Client: The target is the aminoglycoside phosphotransferase domain-containing protein from Aspergillus lentulus.

Target sequence: MSLTSTNTGKKYIVMERIAGQSLLSSWPQLGFPEKETVVSTLRQYFIELRQLPSPSYYGSLGKRPLLNGIFWAGEPDPAVNGPFTSNEDLIEAMARKHTHAFGTSIRADVLRHCLPRVLHDQRPTSIHGNFQRKNIMLQAKEGDAGDDSAKLQVVVIDWEKSGWYPAYWEYCLAYCALRFDDDWCLWVDKVLDPFVSEAALLYQIRLELWS

Starting minibinder: MKSASYYLRQLLRASGGSRESIRKFVEIFRENIDDPEAALEKFLELFENGEELKDRLKREMGEKGYKEFLKKLKFLVENNDPEEAVNFLEDLVR

Consultant: All structures and binding effects here come from computation, not measurement.

Client: How does the binder mutation Phe88Trp change affinity for the target?

Consultant: It is predicted to lower it. Phe88 rests against the target's Leu207 and Trp210, and with tryptophan the binder has no reliable placement. The larger ring may not fit against that helix.

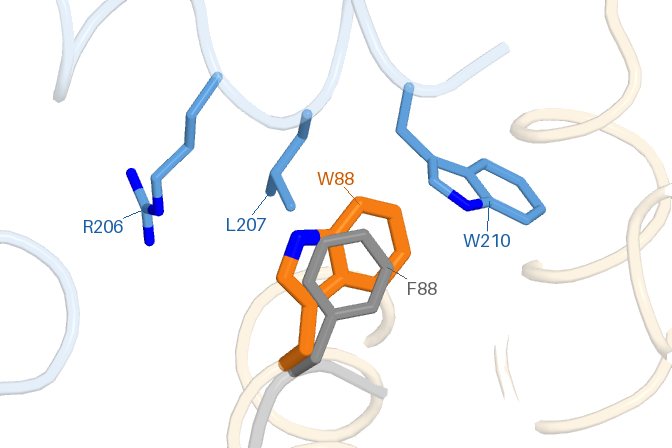
Phe88Trp near target Arg206, Leu207 and Trp210, with the old side chain gray, the new one orange and target residues blue. These views use one predicted model apiece and draw its polar contacts as dashes; the text counts only contacts that most of the models share.

Client: Is Lys71Glu affinity-enhancing, affinity-reducing or neutral?

Consultant: Neutral, as modelled, so Lys71 stays. Glutamate loses the salt bridge to target Glu75 but still lies against target Trp72, suggesting that the bridge adds little.

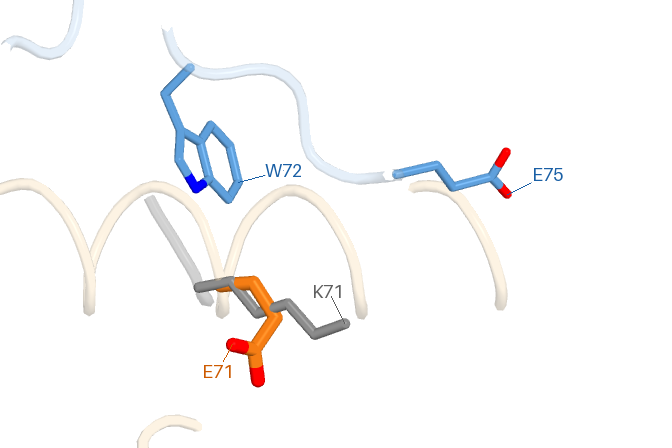
Lys71Glu beside target Trp72 and Glu75.

Client: Does Glu84Leu bind better than the parent, the best design so far?

Consultant: No, predicted binding declines. Glu84 hydrogen-bonds to the target's Asn130 and Gln132 and forms a salt bridge with its Lys134. Leucine can do neither, which may be why its complex is uncertain.

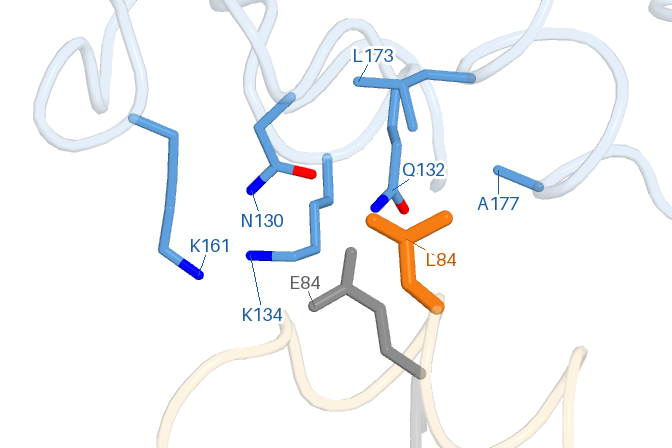
Glu84Leu among target Asn130, Gln132, Lys134 and Lys161.

Client: What does Leu76Val do to affinity?

Consultant: It is expected to lower it sharply. Leu76 sits on target Trp210, and no convincing complex emerges with valine. Being shorter and branched near the backbone, valine may both miss the ring and suit the binder's helix less well.

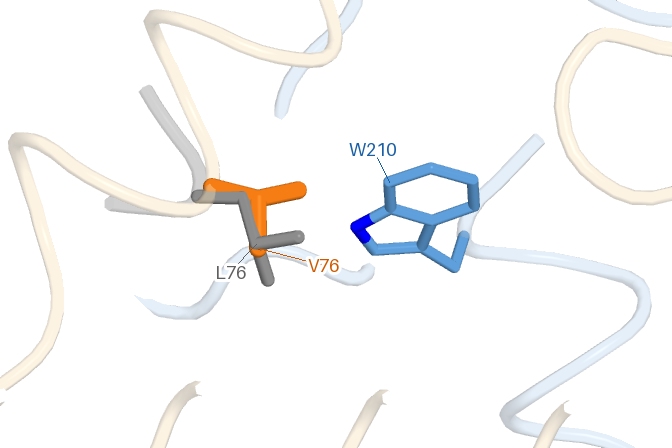
Leu76Val beside target Trp210.

Client: How would you classify Glu84Lys?

Consultant: Strongly affinity-reducing in the prediction, with no dependable binding mode. A positive charge replaces the partner of target Lys134, so repulsion could explain why it fares even worse than leucine.

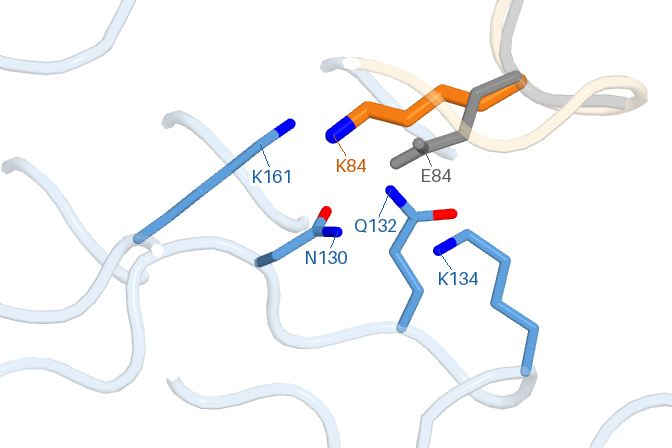
Glu84Lys, laid onto the parent's pose, with target Asn130, Gln132, Lys134 and Lys161.

Client: Does Asn79Thr improve on the parent?

Consultant: Yes, computed binding improves, and this candidate becomes the parent. Both residues hydrogen-bond through their backbone to target Lys161, so the contacts leave the gain unexplained.

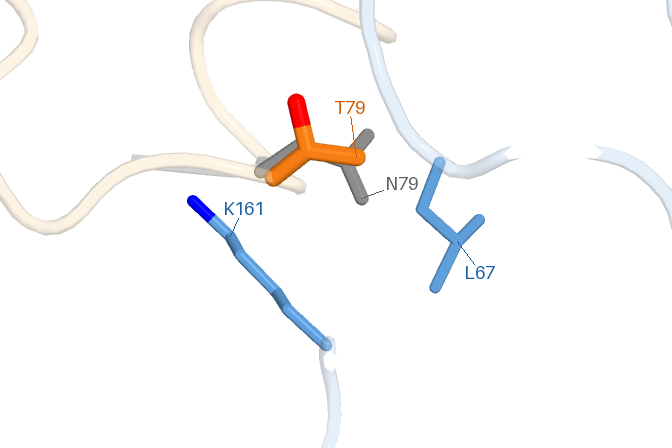
Asn79Thr near target Leu67 and Lys161.

Client: How does Lys72Met affect affinity?

Consultant: It lowers predicted affinity. Methionine still touches the target's Trp72 and Ser211 and removes a like charge near its Lys97, but gives up packing on Trp210 and hydrogen bonds to the Trp210 and Ser211 backbone. Binder Ser5 and Glu68 each lose a hydrogen bond too. Lysine's bonds seem worth the nearby repulsion.

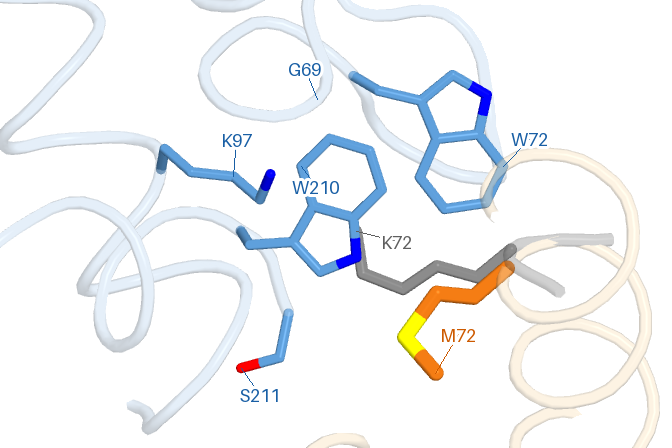
Lys72Met among target Trp72, Lys97, Trp210 and Ser211.

Client: Which class does Ser5Glu fall into?

Consultant: Affinity-reducing, by a large computed margin. In the parent, Ser5 hydrogen-bonds to target Ser211 and the backbone of target Leu207, whereas this candidate cannot be placed with confidence. Glutamate is probably too bulky, and its charged side chain cannot donate a hydrogen bond.

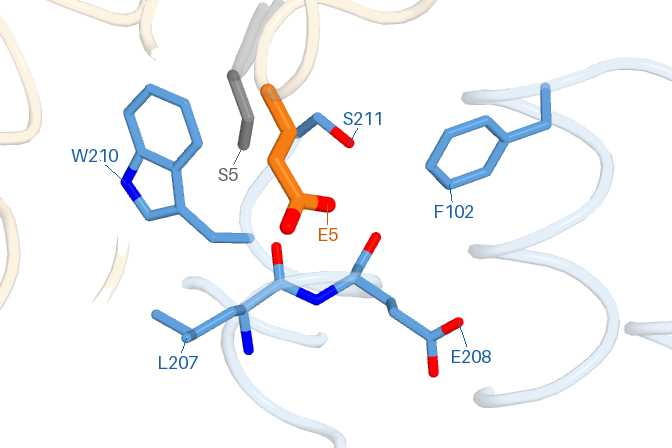
Ser5Glu near target Leu207, Glu208 and Ser211.

Client: Is binding better with Asn87Tyr than in the parent?

Consultant: No, it is predicted to decline. Tyrosine keeps the contact with target Arg179 and adds a backbone hydrogen bond to it. However, binder Glu68 loses its bond to target His100, and binder Asp81 comes near the like-charged target Asp158. Those changes may outweigh the local gain.

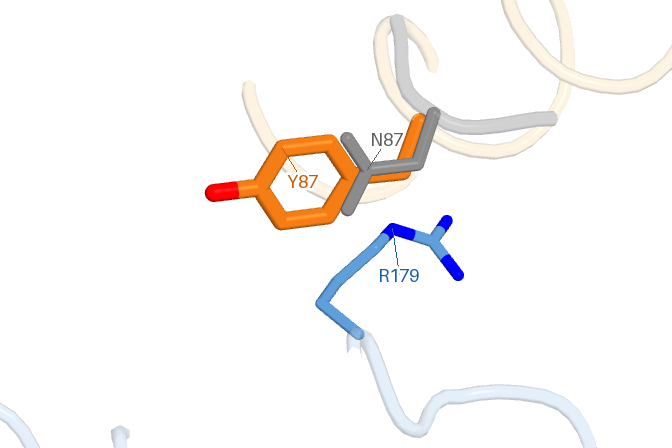
Asn87Tyr beside target Arg179.

Client: What happens to affinity with Lys72Val?

Consultant: Modelled affinity falls steeply, and the binder's position becomes uncertain. Like methionine, valine lacks the amine that bonds to the target backbone at Trp210 and Ser211. It is probably also too short to keep the packing that methionine retains.

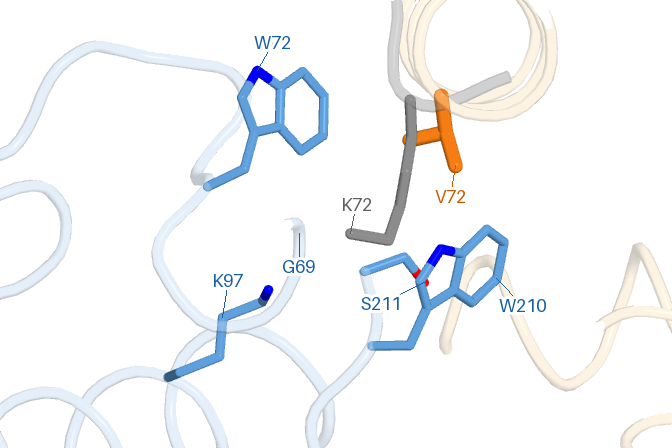
Lys72Val among target Trp72, Lys97, Trp210 and Ser211.

Client: Is Glu68Tyr enhancing, reducing or neutral?

Consultant: Strongly affinity-enhancing, by prediction, and it joins Thr79 in the parent. Glutamate offers only a hydrogen bond to target His100. Tyrosine lies against the target's Trp72, Ala73, Gly74 and His100 and hydrogen-bonds to its Ser211 backbone, while binder Met1 gains contact with target Phe102. The ring likely covers surface that glutamate leaves open, with its hydroxyl providing a polar anchor.

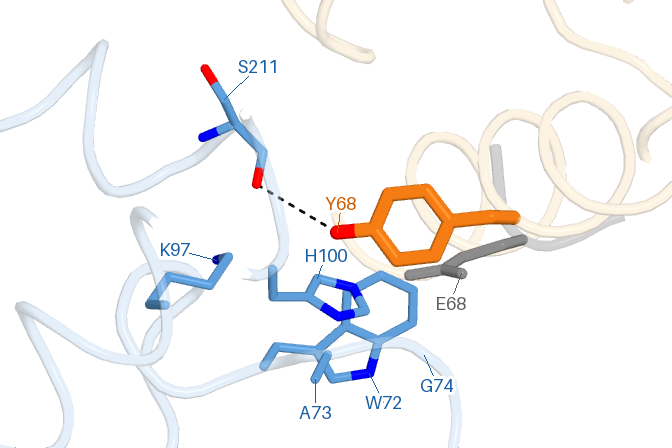
Glu68Tyr with target Trp72, Ala73, Gly74, His100 and Ser211.

Client: Compared with that parent, does Glu84Asp improve binding?

Consultant: Yes, predicted binding improves, and Asp84 is carried forward. It keeps the hydrogen bonds to target Asn130 and Gln132 and the salt bridge to target Lys134, though it loses packing on that lysine and a bridge to target Lys161. Fewer contacts do not explain a gain, but the shorter acid may cost less flexibility to hold in place.

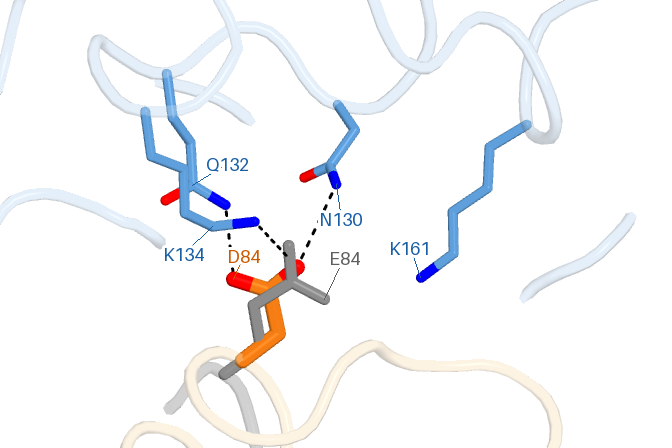
Glu84Asp among target Asn130, Gln132, Lys134 and Lys161.

Client: How does Gly65Arg change affinity?

Consultant: It is expected to leave it about the same, so Gly65 stays. Neither residue makes a lasting contact with the target.

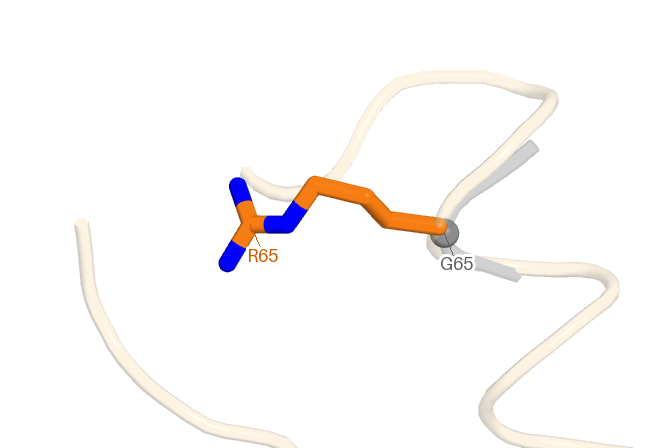
Gly65Arg, with no target residue close enough to draw.

Client: How would you class Glu90Trp?

Consultant: Neutral in the prediction, so the parent keeps Glu90. A salt bridge with target Arg179 gives way to a glancing contact. That bridge may be dispensable because binder Asp91 also pairs with the arginine.

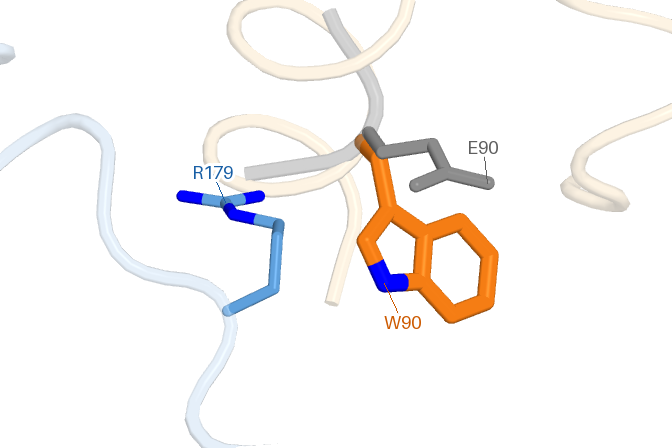
Glu90Trp beside target Arg179.

Client: Does Phe75Leu bind better than the parent?

Consultant: No, computed binding declines greatly. Phe75 spans the target's Leu67, Asn68, Gly69 and Trp72, while leucine reaches only Trp72. Binder Tyr68 also loses packing on target Ala73 and His100, as does binder Ser5 on target Ser211. The broad ring appears both to cover this loop and to help seat the rest of the binder.

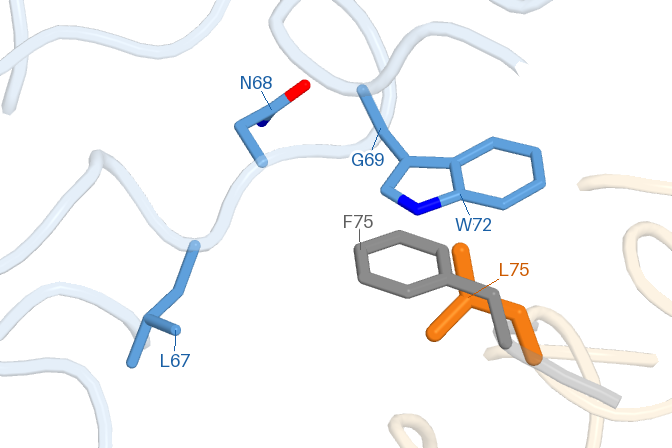
Phe75Leu against target Leu67, Asn68, Gly69 and Trp72.

Client: What does Ala4Pro do to affinity?

Consultant: It is predicted to lower it, so Ala4 stays. Alanine has no persistent target contact. Proline touches target Ser211, but binder Ser5 loses its packing there, and binder Met1 leaves target Phe102. Proline's rigid backbone may shift the start of the binder's first helix.

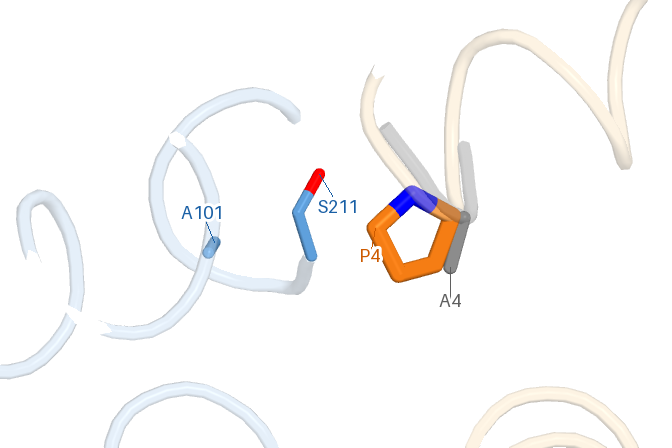
Ala4Pro near target Ala101 and Ser211.

Client: Which design comes out best overall?

Consultant: Glu68Tyr/Asn79Thr/Glu84Asp, which has a confidently modelled interface and is predicted to bind far better than the starting design.

Final sequence: MKSASYYLRQLLRASGGSRESIRKFVEIFRENIDDPEAALEKFLELFENGEELKDRLKREMGEKGYKYFLKKLKFLVETNDPEDAVNFLEDLVR

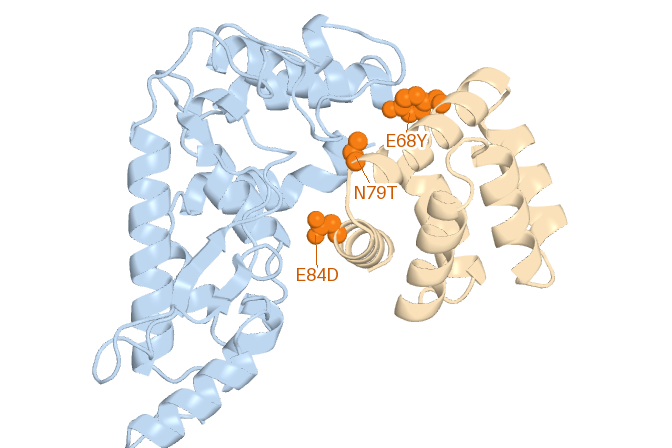
The whole final complex, with the target pale blue, the binder pale orange and the Glu68Tyr/Asn79Thr/Glu84Asp side chains as orange spheres.

Client: So what does this target want from a binder?

Consultant: The predictions favor closely fitted packing around the target's Trp72 and Trp210. On the binder, that means aromatic rings at Tyr68 and Phe75 over the Trp72 loop, and Leu76 and Phe88 against Trp210. Being hydrophobic is not enough, since leucine at 75, valine at 76 and tryptophan at 88 all lose ground.

Among the binder's polar positions, they favor Lys72 and a small Ser5 for hydrogen bonds around target Ser211, and threonine over asparagine at 79. Position 84 calls for an acid, preferably aspartate, facing target Asn130, Gln132 and Lys134.

They argue against leucine or lysine at 84, methionine or valine at 72, glutamate at 5, proline at 4 and tyrosine at 87. Binder positions 65, 71 and 90 tolerate the mutations tried, so a salt bridge in the model does not by itself mark a residue as essential.